The target was ATP phosphoribosyltransferase from Lactobacillaceae: ILVNIESYKKCSSAISLQGREKSVRKSSIRANYALPAVGAALGVDNLMDLSRSREDDQPVTFVLAKGRVADAVLPILKQAGVDVSSLDDRQRRLIFQSDNKQLAFILVKSQDVVKYLDRGIGDVGIVGSDVLAELDQFTHYNMLDLKTGQAKFILASLPTWNMSRTDRKKIATKYPQVTKRYFEAKGEDVEMIKLEGSVELAPLTGLADAIVDLTETGRTLAENHLQIFEDISTISTRLVVTPNALRRHEEVIKQLLQSLQTQLVKGEKYDN

The starting binder was a nanobody: EVQLVESGGGLVQAGGSLRLSCVASGITDELDFLAWYRQPPGNERDWVATIFFRRIAYADSVKGRFTVSRDNAKNTLYLQMNSLEPEDTATYYCWDFDNEIWGQGTLVTVSS

Here is the predicted structure of the unmutated complex.
């Protein structure tokens, strides 16, 4: 059984802003696993059989960002053999168990996924890397890119904006930590204005000179008469794991990652 | 419909103890998905402790001093608070994760 060493390395806050200036990206998170030929049917039953010998008698607990992230990832988990059938009729519920009660699922707001992992309630987190990038510290392992929820951070403003002015820029954003790191890497000091939402309105109303925000296609920006001035970074939905879960459930988590990697490769070939 | 009613708050001297109760009506299963939060005067609500299935987790500021327990027969979650400090002064709330509802709160005042 092979383990992808790069997937096992800590994804810590010690991965510093200094790494950005080297222009060398870390190795791809696409793991090179020596996978068995068979994927989906092994995953669910084998995962739960291995975990049944654990003394804590606690289900392996997934914490998923609710809404679009969960909607996109649940089919991927299903194809990988994870029993997600209890989430087929969610109604207003946020907590679910698999039929054999060896797995649990919690749907939470994106910004809360890491909190539930930090509190020791969850074992596996499913969350956008925009949330991870906004954290000051992150002590869990970023194990897999699920290839969904793709977007990018961008710098945008009115087409008439003069980005080259020497005046201190006012930047409105929902993501002050991402914004701060971006401008610090450029050697630029900016005034940040944190907004909870409707960031696109800031240049239009004069609240800020420009924004740092997420975009998928640029359509919302264009509809608000905004232009992209710089692409900052890309984001996608990530699977993260706590150190405790790796210690307690190592074989279960390895099998899950292998099954997911197999399904993600199959999806790429068929979509051609 | 799920309702949460906290009780047991009051005035206590520093170093003292107090037990809070959260009666959860409308929950027909085990009390597996509840939490305690607190709101100090003039501040936002802070997480205190969570019960999630068999896991009980505590905020660092209360570990070793506070203990969560439950009595499913009475549909009641408890928070035993020992070695109380003035900074523990707050309105304490019960939270139901699955239904996203709060209780009305119970005030705890710790005097020096």
């Amino acid at each position: 059984i092979l383990v992808n060493i790069e997937s096992y390395k800590k994804c810590s806050s010690a991965i510093s802003l200094q790494g950005r200036e080297k222009s060398v990206r870390k190795s791809s998170i696409r793991a090179n696993y020596a996978l068995p030929a068979v994927g989906a049917a092994l995953g669910v039953d084998n995962l739960m059989d291995l975990s049944r010998s654990r003394e804590d008698d606690q289900p392996v607990t997934f914490v998923l960002a609710k809404g679009r992230v969960a909607d996109a990832v649940l089919p991927i988990l299903k194809q990988a053999g994870v029993d997600v059938s209890s989430l087929d009729d969610r109604q207003r519920r946020l907590i679910f168990q698999s039929d054999n009660k060896q797995l649990a699922f919690i749907l939470v707001k994106s910004q809360d996924v890491v909190k539930y992992l930090d509190r020791g309630i969850g074992d596996v987190g499913i969350v956008g890397s925009d949330v991870l990038a906004e954290l000051d510290q992150f002590t869990h392992y970023n194990m897999l890119d699920l290839k969904t929820g793709q977007a990018k951070f961008i710098l945008a403003s009115l087409p008439t904006w003069n980005m080259s002015r020497t005046d201190r820029k006012k930047i409105a954003t929902k993501y002050p930590q991402v914004t701060k790191r971006y401008f610090e890497a450029k050697g630029e000091d900016v005034e940040m204005i944190k907004l909870e939402g409707s960031v696109e309105l800031a240049p239009l109303t004069g609240l800020a000179d420009a924004i740092v925000d997420l975009t998928e296609t640029g359509r919302t920006l264009a509809e608000n008469h905004l232009q992209i001035f710089e692409d900052i970074s890309t984001i996608s939905t990530r699977l993260v794991v706590t150190p405790n879960a790796l210690r307690r459930h190592e074989e279960v988590i390895k099998q899950l990652l292998q099954s997911l990697q197999t399904q993600l490769v199959k999806g790429e070939k068929y979509d051609n | 419909e799920v309702q949460l009613v906290e009780s047991g708050g009051g005035l206590v001297q520093a170093g003292g103890s107090l037990r809070l109760s959260c009666v959860a009506s409308g929950i027909t299963d085990e009390l597996d998905f509840l939490a305690w939060y607190r709101q100090p005067p003039g501040n936002e609500r802070d997480w205190v402790a969570t019960i999630f299935f068999r896991r009980i987790a505590y905020a660092d500021s209360v570990k070793g001093r506070f203990t969560v327990s439950r009595d499913n027969a009475k549909n009641t979650l408890y928070l035993q608070m020992n070695s109380l400090e003035p900074e523990d002064t707050a309105t304490y709330y019960c939270w139901d994760f699955d239904n996203e509802i709060w209780g009305q709160g119970t005030l705890v005042t710790v005097s020096s």

Numbering runs sequentially along each chain, not by an antibody scheme. All structures and binding outcomes here were computed, not measured.

The site centred on the target's nonpolar strand residues I95 and I106, helical Y116 and loop residue I121, with Q58, Q97 and D123 nearby. The binder met it with F33 from CDR1, F52 through R55 from CDR2, and F97 and D98 from CDR3, among others.

Trial 1 introduced D32K + D98E. D32 had no steady contact, while D98 lay against target I95 and hydrogen-bonded to the backbone of L94 and I95. The pair was predicted to strengthen binding greatly and became the template, the design carried forward. K32 reached I95, E98 kept the hydrogen bonds while adding contact with L94, and binder F33 gained target I106, Y116 and I121. The longer side chains probably covered more nonpolar surface, though their contributions could not be separated.

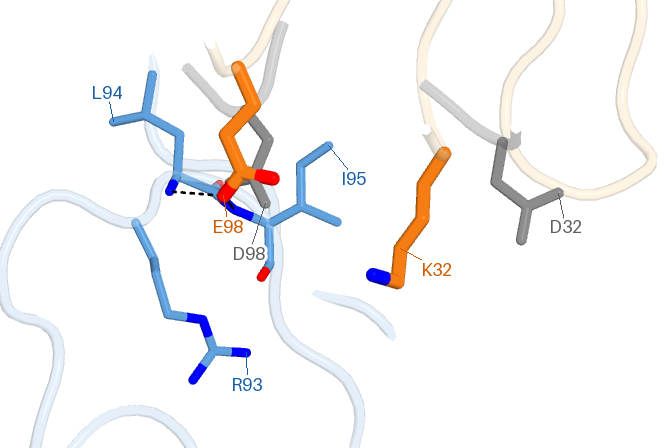
D32K + D98E near target R93, L94 and I95, with old side chains gray, new ones orange and target residues blue. These views use one predicted model apiece and draw its polar contacts as dashes; only those that persist from model to model count as bonds in the text.

Trial 2 made R55Q + E98D. R55 formed a salt bridge with target D123 and hydrogen bonds to the backbone of P59, G120 and I121; E98 held L94 and I95. The variant was a far poorer predicted binder. Q55 bonded to Q58 and G120 but lacked the salt bridge, and D98 kept its hydrogen bonds but no longer rested against L94. Lost charge, shorter reach or both could have been responsible.

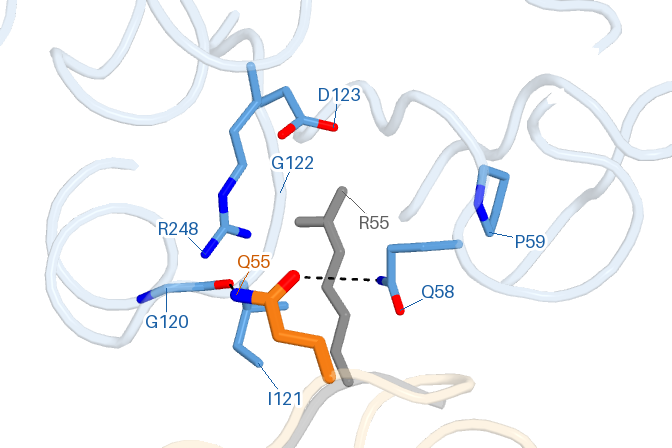
R55Q among target Q58, G120, I121 and D123.

In trial 3, F53L + R54T replaced a ring lying against target I95 and Q97 and an arginine hydrogen-bonded to D57 and Q58. The mutations were predicted to improve binding and entered the template. L53 retained Q97, T54 only grazed Q58 and P59, and binder K32 now sat near the like-charged target R93. These contacts did not explain the gain.

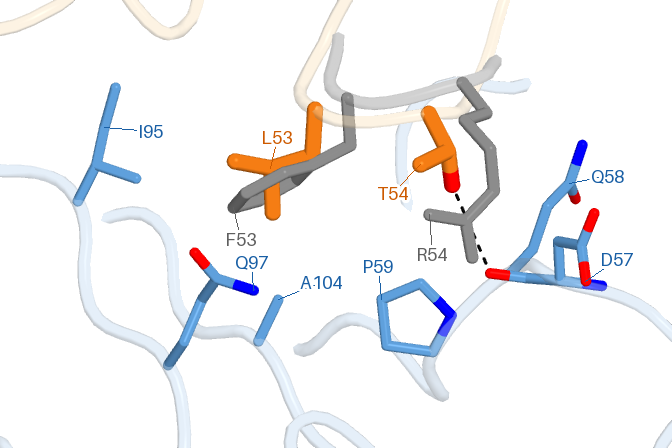
F53L + R54T beside target D57, Q58, I95 and Q97.

Trial 4 tested K32F + R55K, changing the lysine on target I95 and the arginine paired with D123. This was predicted to weaken binding. The binder shifted, and F32 made only glancing contact. K55 preserved the salt bridge and bonded to T61, but lost the hydrogen bonds to Q58 and G120. Lysine may have been an incomplete substitute for arginine's branched array of donors, although position 32 could also have contributed.

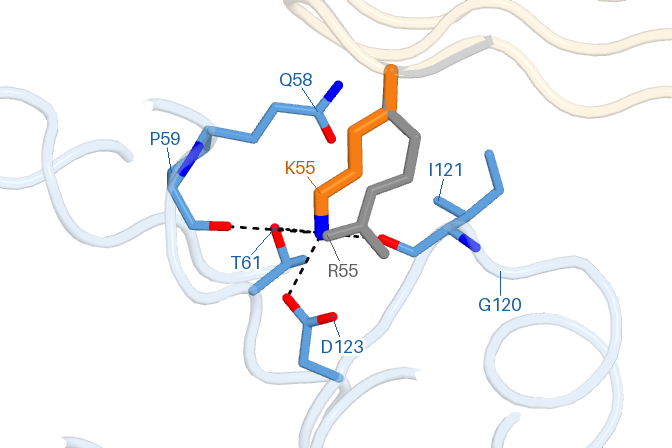
R55K near target T61, I121 and D123, with the old binder laid onto the new pose.

Trial 5, K32V + R55N, replaced the same partners of target I95 and D123. The result was expected to be a much weaker binder. V32 still touched I95 and N55 still bonded to the backbone of G120 and I121, but the salt bridge vanished and binder F33 left I121. As with glutamine, a neutral amide seemed a poor match for the acidic D123.

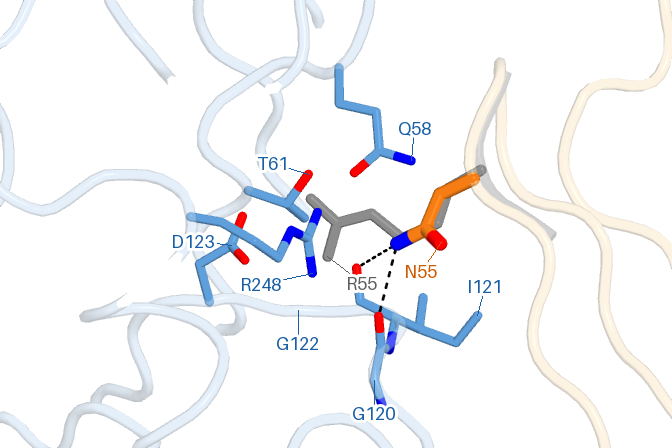
R55N with target G120, I121, D123 and R248.

Trial 6 exchanged two rings through F33M + F52L. Both touched target I95, I106 and I121; F33 also met Y116, and F52 met T61 and A104. The variant was a better predicted binder and became the template. M33 lay against I95 and Y116, and L52 against I95, I106 and I121. Binder R55 traded its bonds to Q58 and P59 for one to T61 and reached G122, while binder A57 met G120. Slimmer nonpolar side chains may have let CDR2 settle against this target loop.

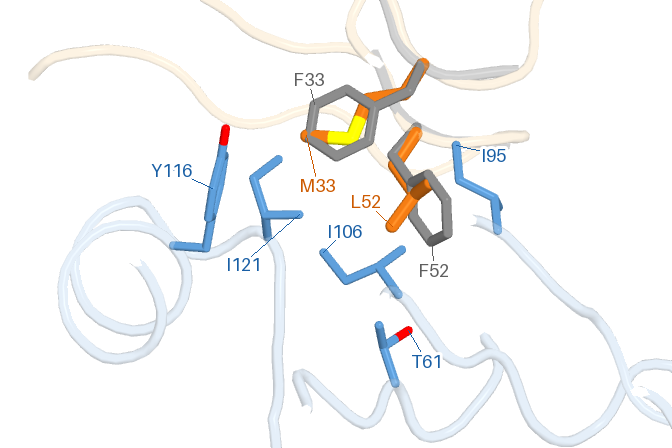
F33M + F52L among target I95, I106, Y116 and I121, with the old binder laid onto the new pose.

Trial 7 combined I56V + F97Y. I56 had no lasting partner, whereas F97 lay among target L94, I95, V108 and Y116. The pair was predicted to be harmless but offered no gain, so the template stood. V56 remained unengaged, and Y97 exchanged contact with V108 and Y116 for a hydrogen bond to the L107 backbone, perhaps an even trade.

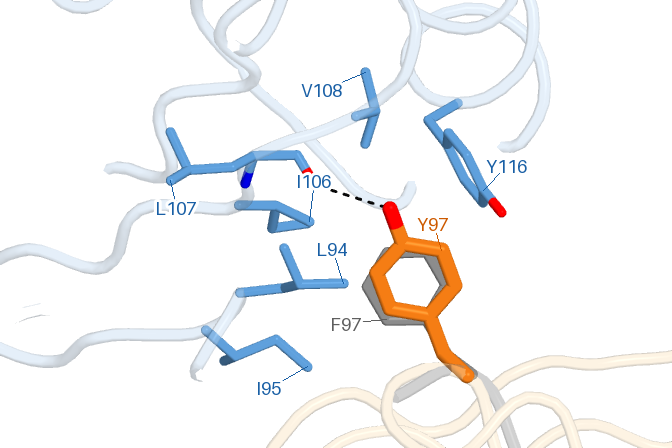
F97Y beside target L94, I95, L107, V108 and Y116.

Trial 8 made A57G + Y58S. A57 rested on target G120 and I121, and Y58 had no steady contact. Predicted binding was about unchanged, and neither mutation was kept. Both new residues brushed target R119, and G57 also brushed I121. The alanine's contacts apparently mattered little.

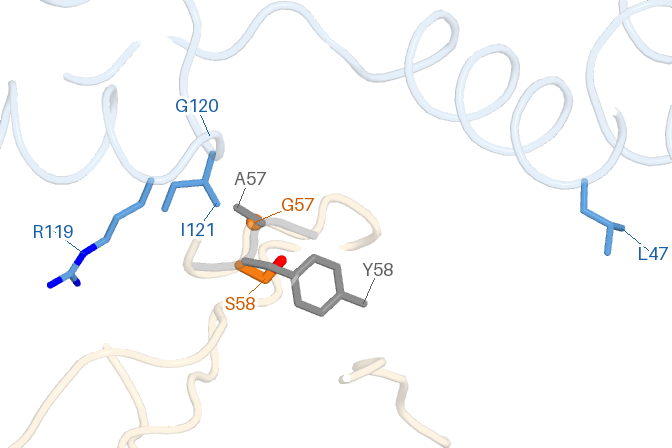
A57G + Y58S near target R119, G120 and I121.

Trial 9, E30P + I56K, altered two residues without steady target partners. It was predicted to be harmless, with no advantage over the template, which was retained. Neither replacement engaged the target, and nearby gains and losses may have cancelled.

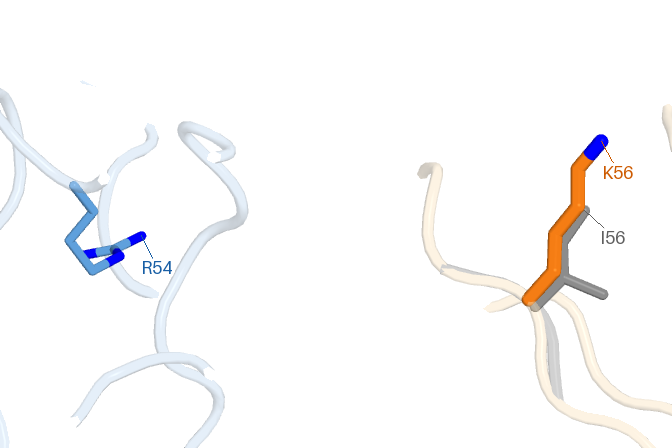
I56K with the target's own R54.

Trial 10 introduced T50V + F97G. T50 touched target I121, and F97 spanned L94, I95, V108 and Y116. The mutations were predicted to impair binding severely. V50 kept its contact, but G97 scarcely reached L94, the binder shifted, and its L52 and R55 lost interactions with I121. The space left by the ring was the likelier cause, though it was not tested alone.

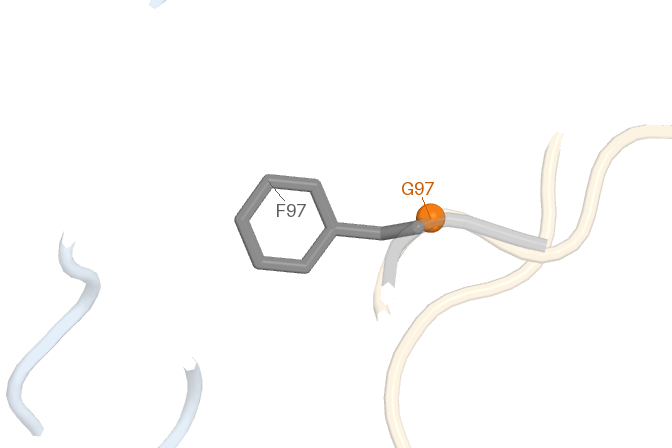
F97G, with the old binder laid onto the new pose and no target residue near enough to draw.

In trial 11, L52N + L53T replaced the leucine on target I95, I106 and I121 and its neighbour on Q97. The variant was a far poorer predicted binder. It could not be placed reliably, so its contacts were unknown. A polar amide would plausibly be costly to bury among isoleucines.

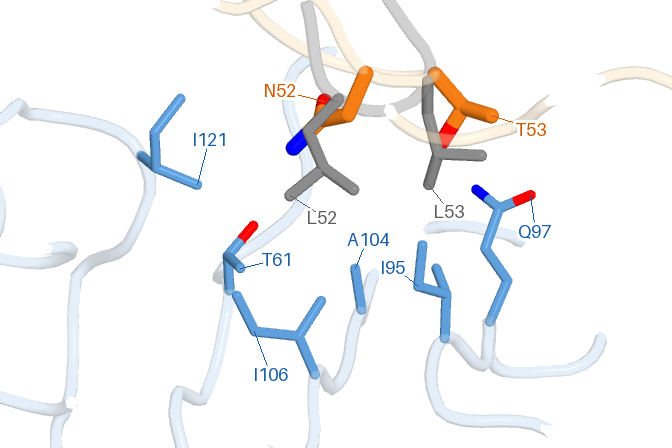
L52N + L53T laid onto the template's pose, near target I95, Q97, I106 and I121.

Trial 12 tested L53Q + E98D. L53 touched target Q97, and E98 both lay against and hydrogen-bonded to L94 and I95. The pair was predicted to be very harmful. Q53 gained a hydrogen bond to Q97, but D98 hardly reached its partners, and binder K32 and M33 lost I95 as L31 gained it. Since aspartate had made the backbone bonds in earlier designs, its shorter reach was perhaps marginal rather than prohibitive.

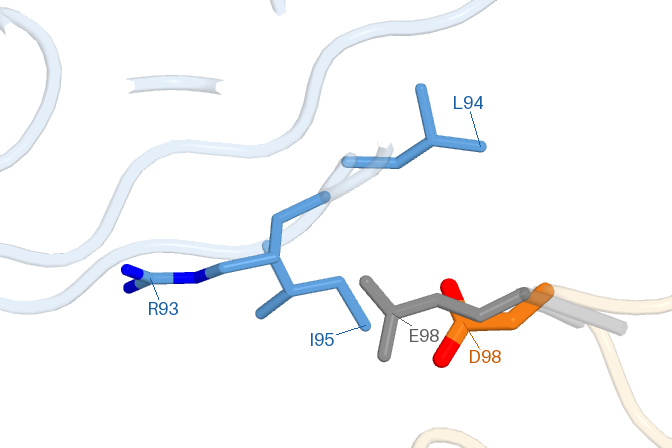
E98D beside target R93, L94 and I95.

Trial 13 made R55G + E98I, replacing the partner of target D123 and the residue bonded to the L94 and I95 backbone. This was predicted to weaken binding sharply, and no dependable arrangement of the complex emerged. Neither new side chain could form the former polar interactions, which had probably helped orient the binder.

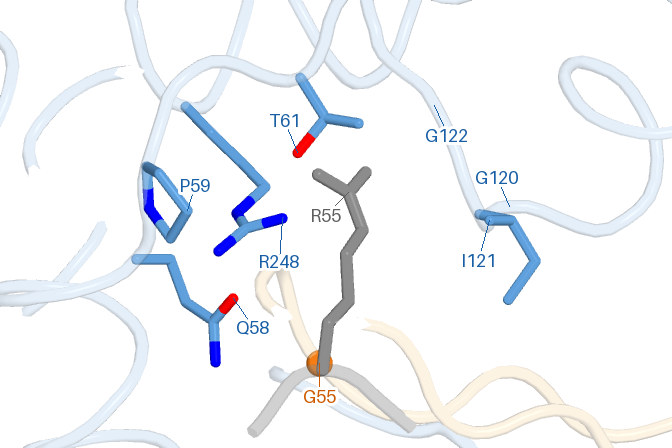
R55G laid onto the template's pose, near target T61, G120, I121 and G122.

Trial 14 combined W95I + E98V. Binder W95 only skimmed target Y116, while E98 held target L94 and I95. The variant was expected to be a much weaker binder. In a shifted pose, the new isoleucine found no steady partner, and V98 touched target I95 without hydrogen bonds. Nonpolar contact apparently could not replace the carboxylate, although the tryptophan might also have supported the binder's own structure.

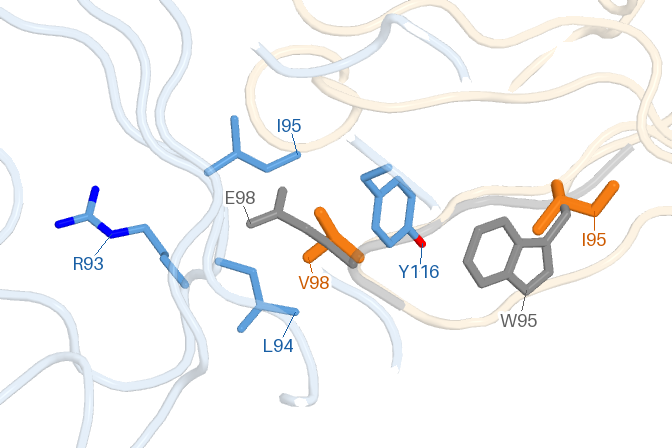
Binder W95I + E98V near target L94, I95 and Y116.

Trial 15, L53Y + E98Y, changed the leucine on target Q97 and the glutamate on L94 and I95. It was predicted to impair binding greatly. The modelled placement was too uncertain to assign contacts; the bulky rings may have fitted poorly, or the lost carboxylate may have mattered.

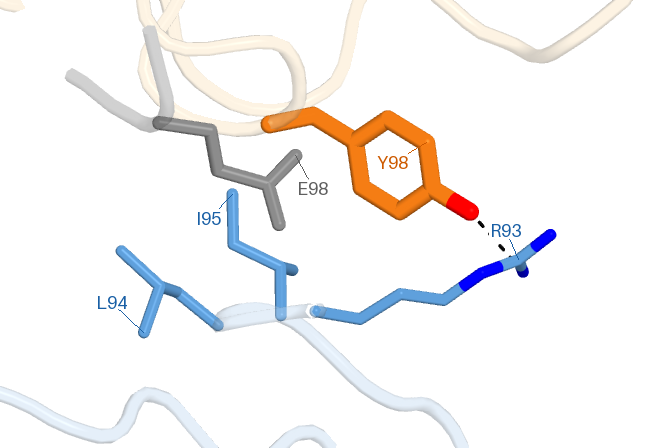
E98Y beside target R93, L94 and I95.

The best design was the template from trial 6, a far better predicted binder than the start, with a confidently modelled interface. It carried D32K + F33M + F52L + F53L + R54T + D98E: EVQLVESGGGLVQAGGSLRLSCVASGITDELKMLAWYRQPPGNERDWVATILLTRIAYADSVKGRFTVSRDNAKNTLYLQMNSLEPEDTATYYCWDFENEIWGQGTLVTVSS

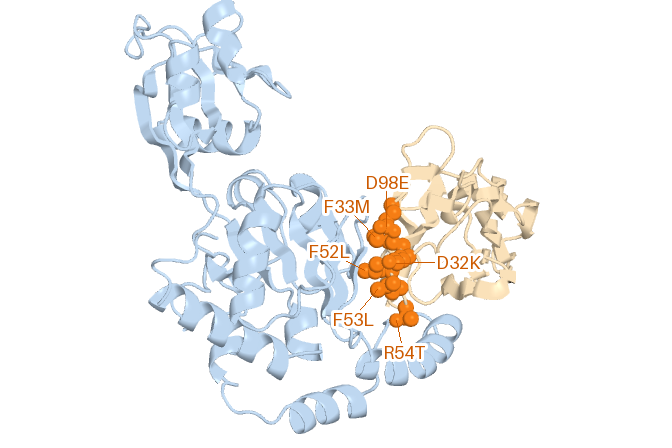
The final complex, with the target pale blue, the binder pale orange and side chains that differ from the start as orange spheres.

The predictions favored a nonpolar centre held between two polar anchors, with the caution that every mutation was tested in a pair. At the centre, methionine at binder position 33, leucine at 52 and an aromatic ring at 97 covered target I95, I106, Y116 and I121, flanked by binder K32 and L53. One anchor was arginine at 55, pairing with target D123 and bonding to the G120 and I121 backbone. The other was glutamate at 98, reaching the backbone of target L94 and I95. Binder positions 30 and 56 to 58 tolerated the changes tried. The predictions disfavored neutral residues at 55, shorter or uncharged ones at 98, polar replacements for the two leucines, and removal of the ring at 97.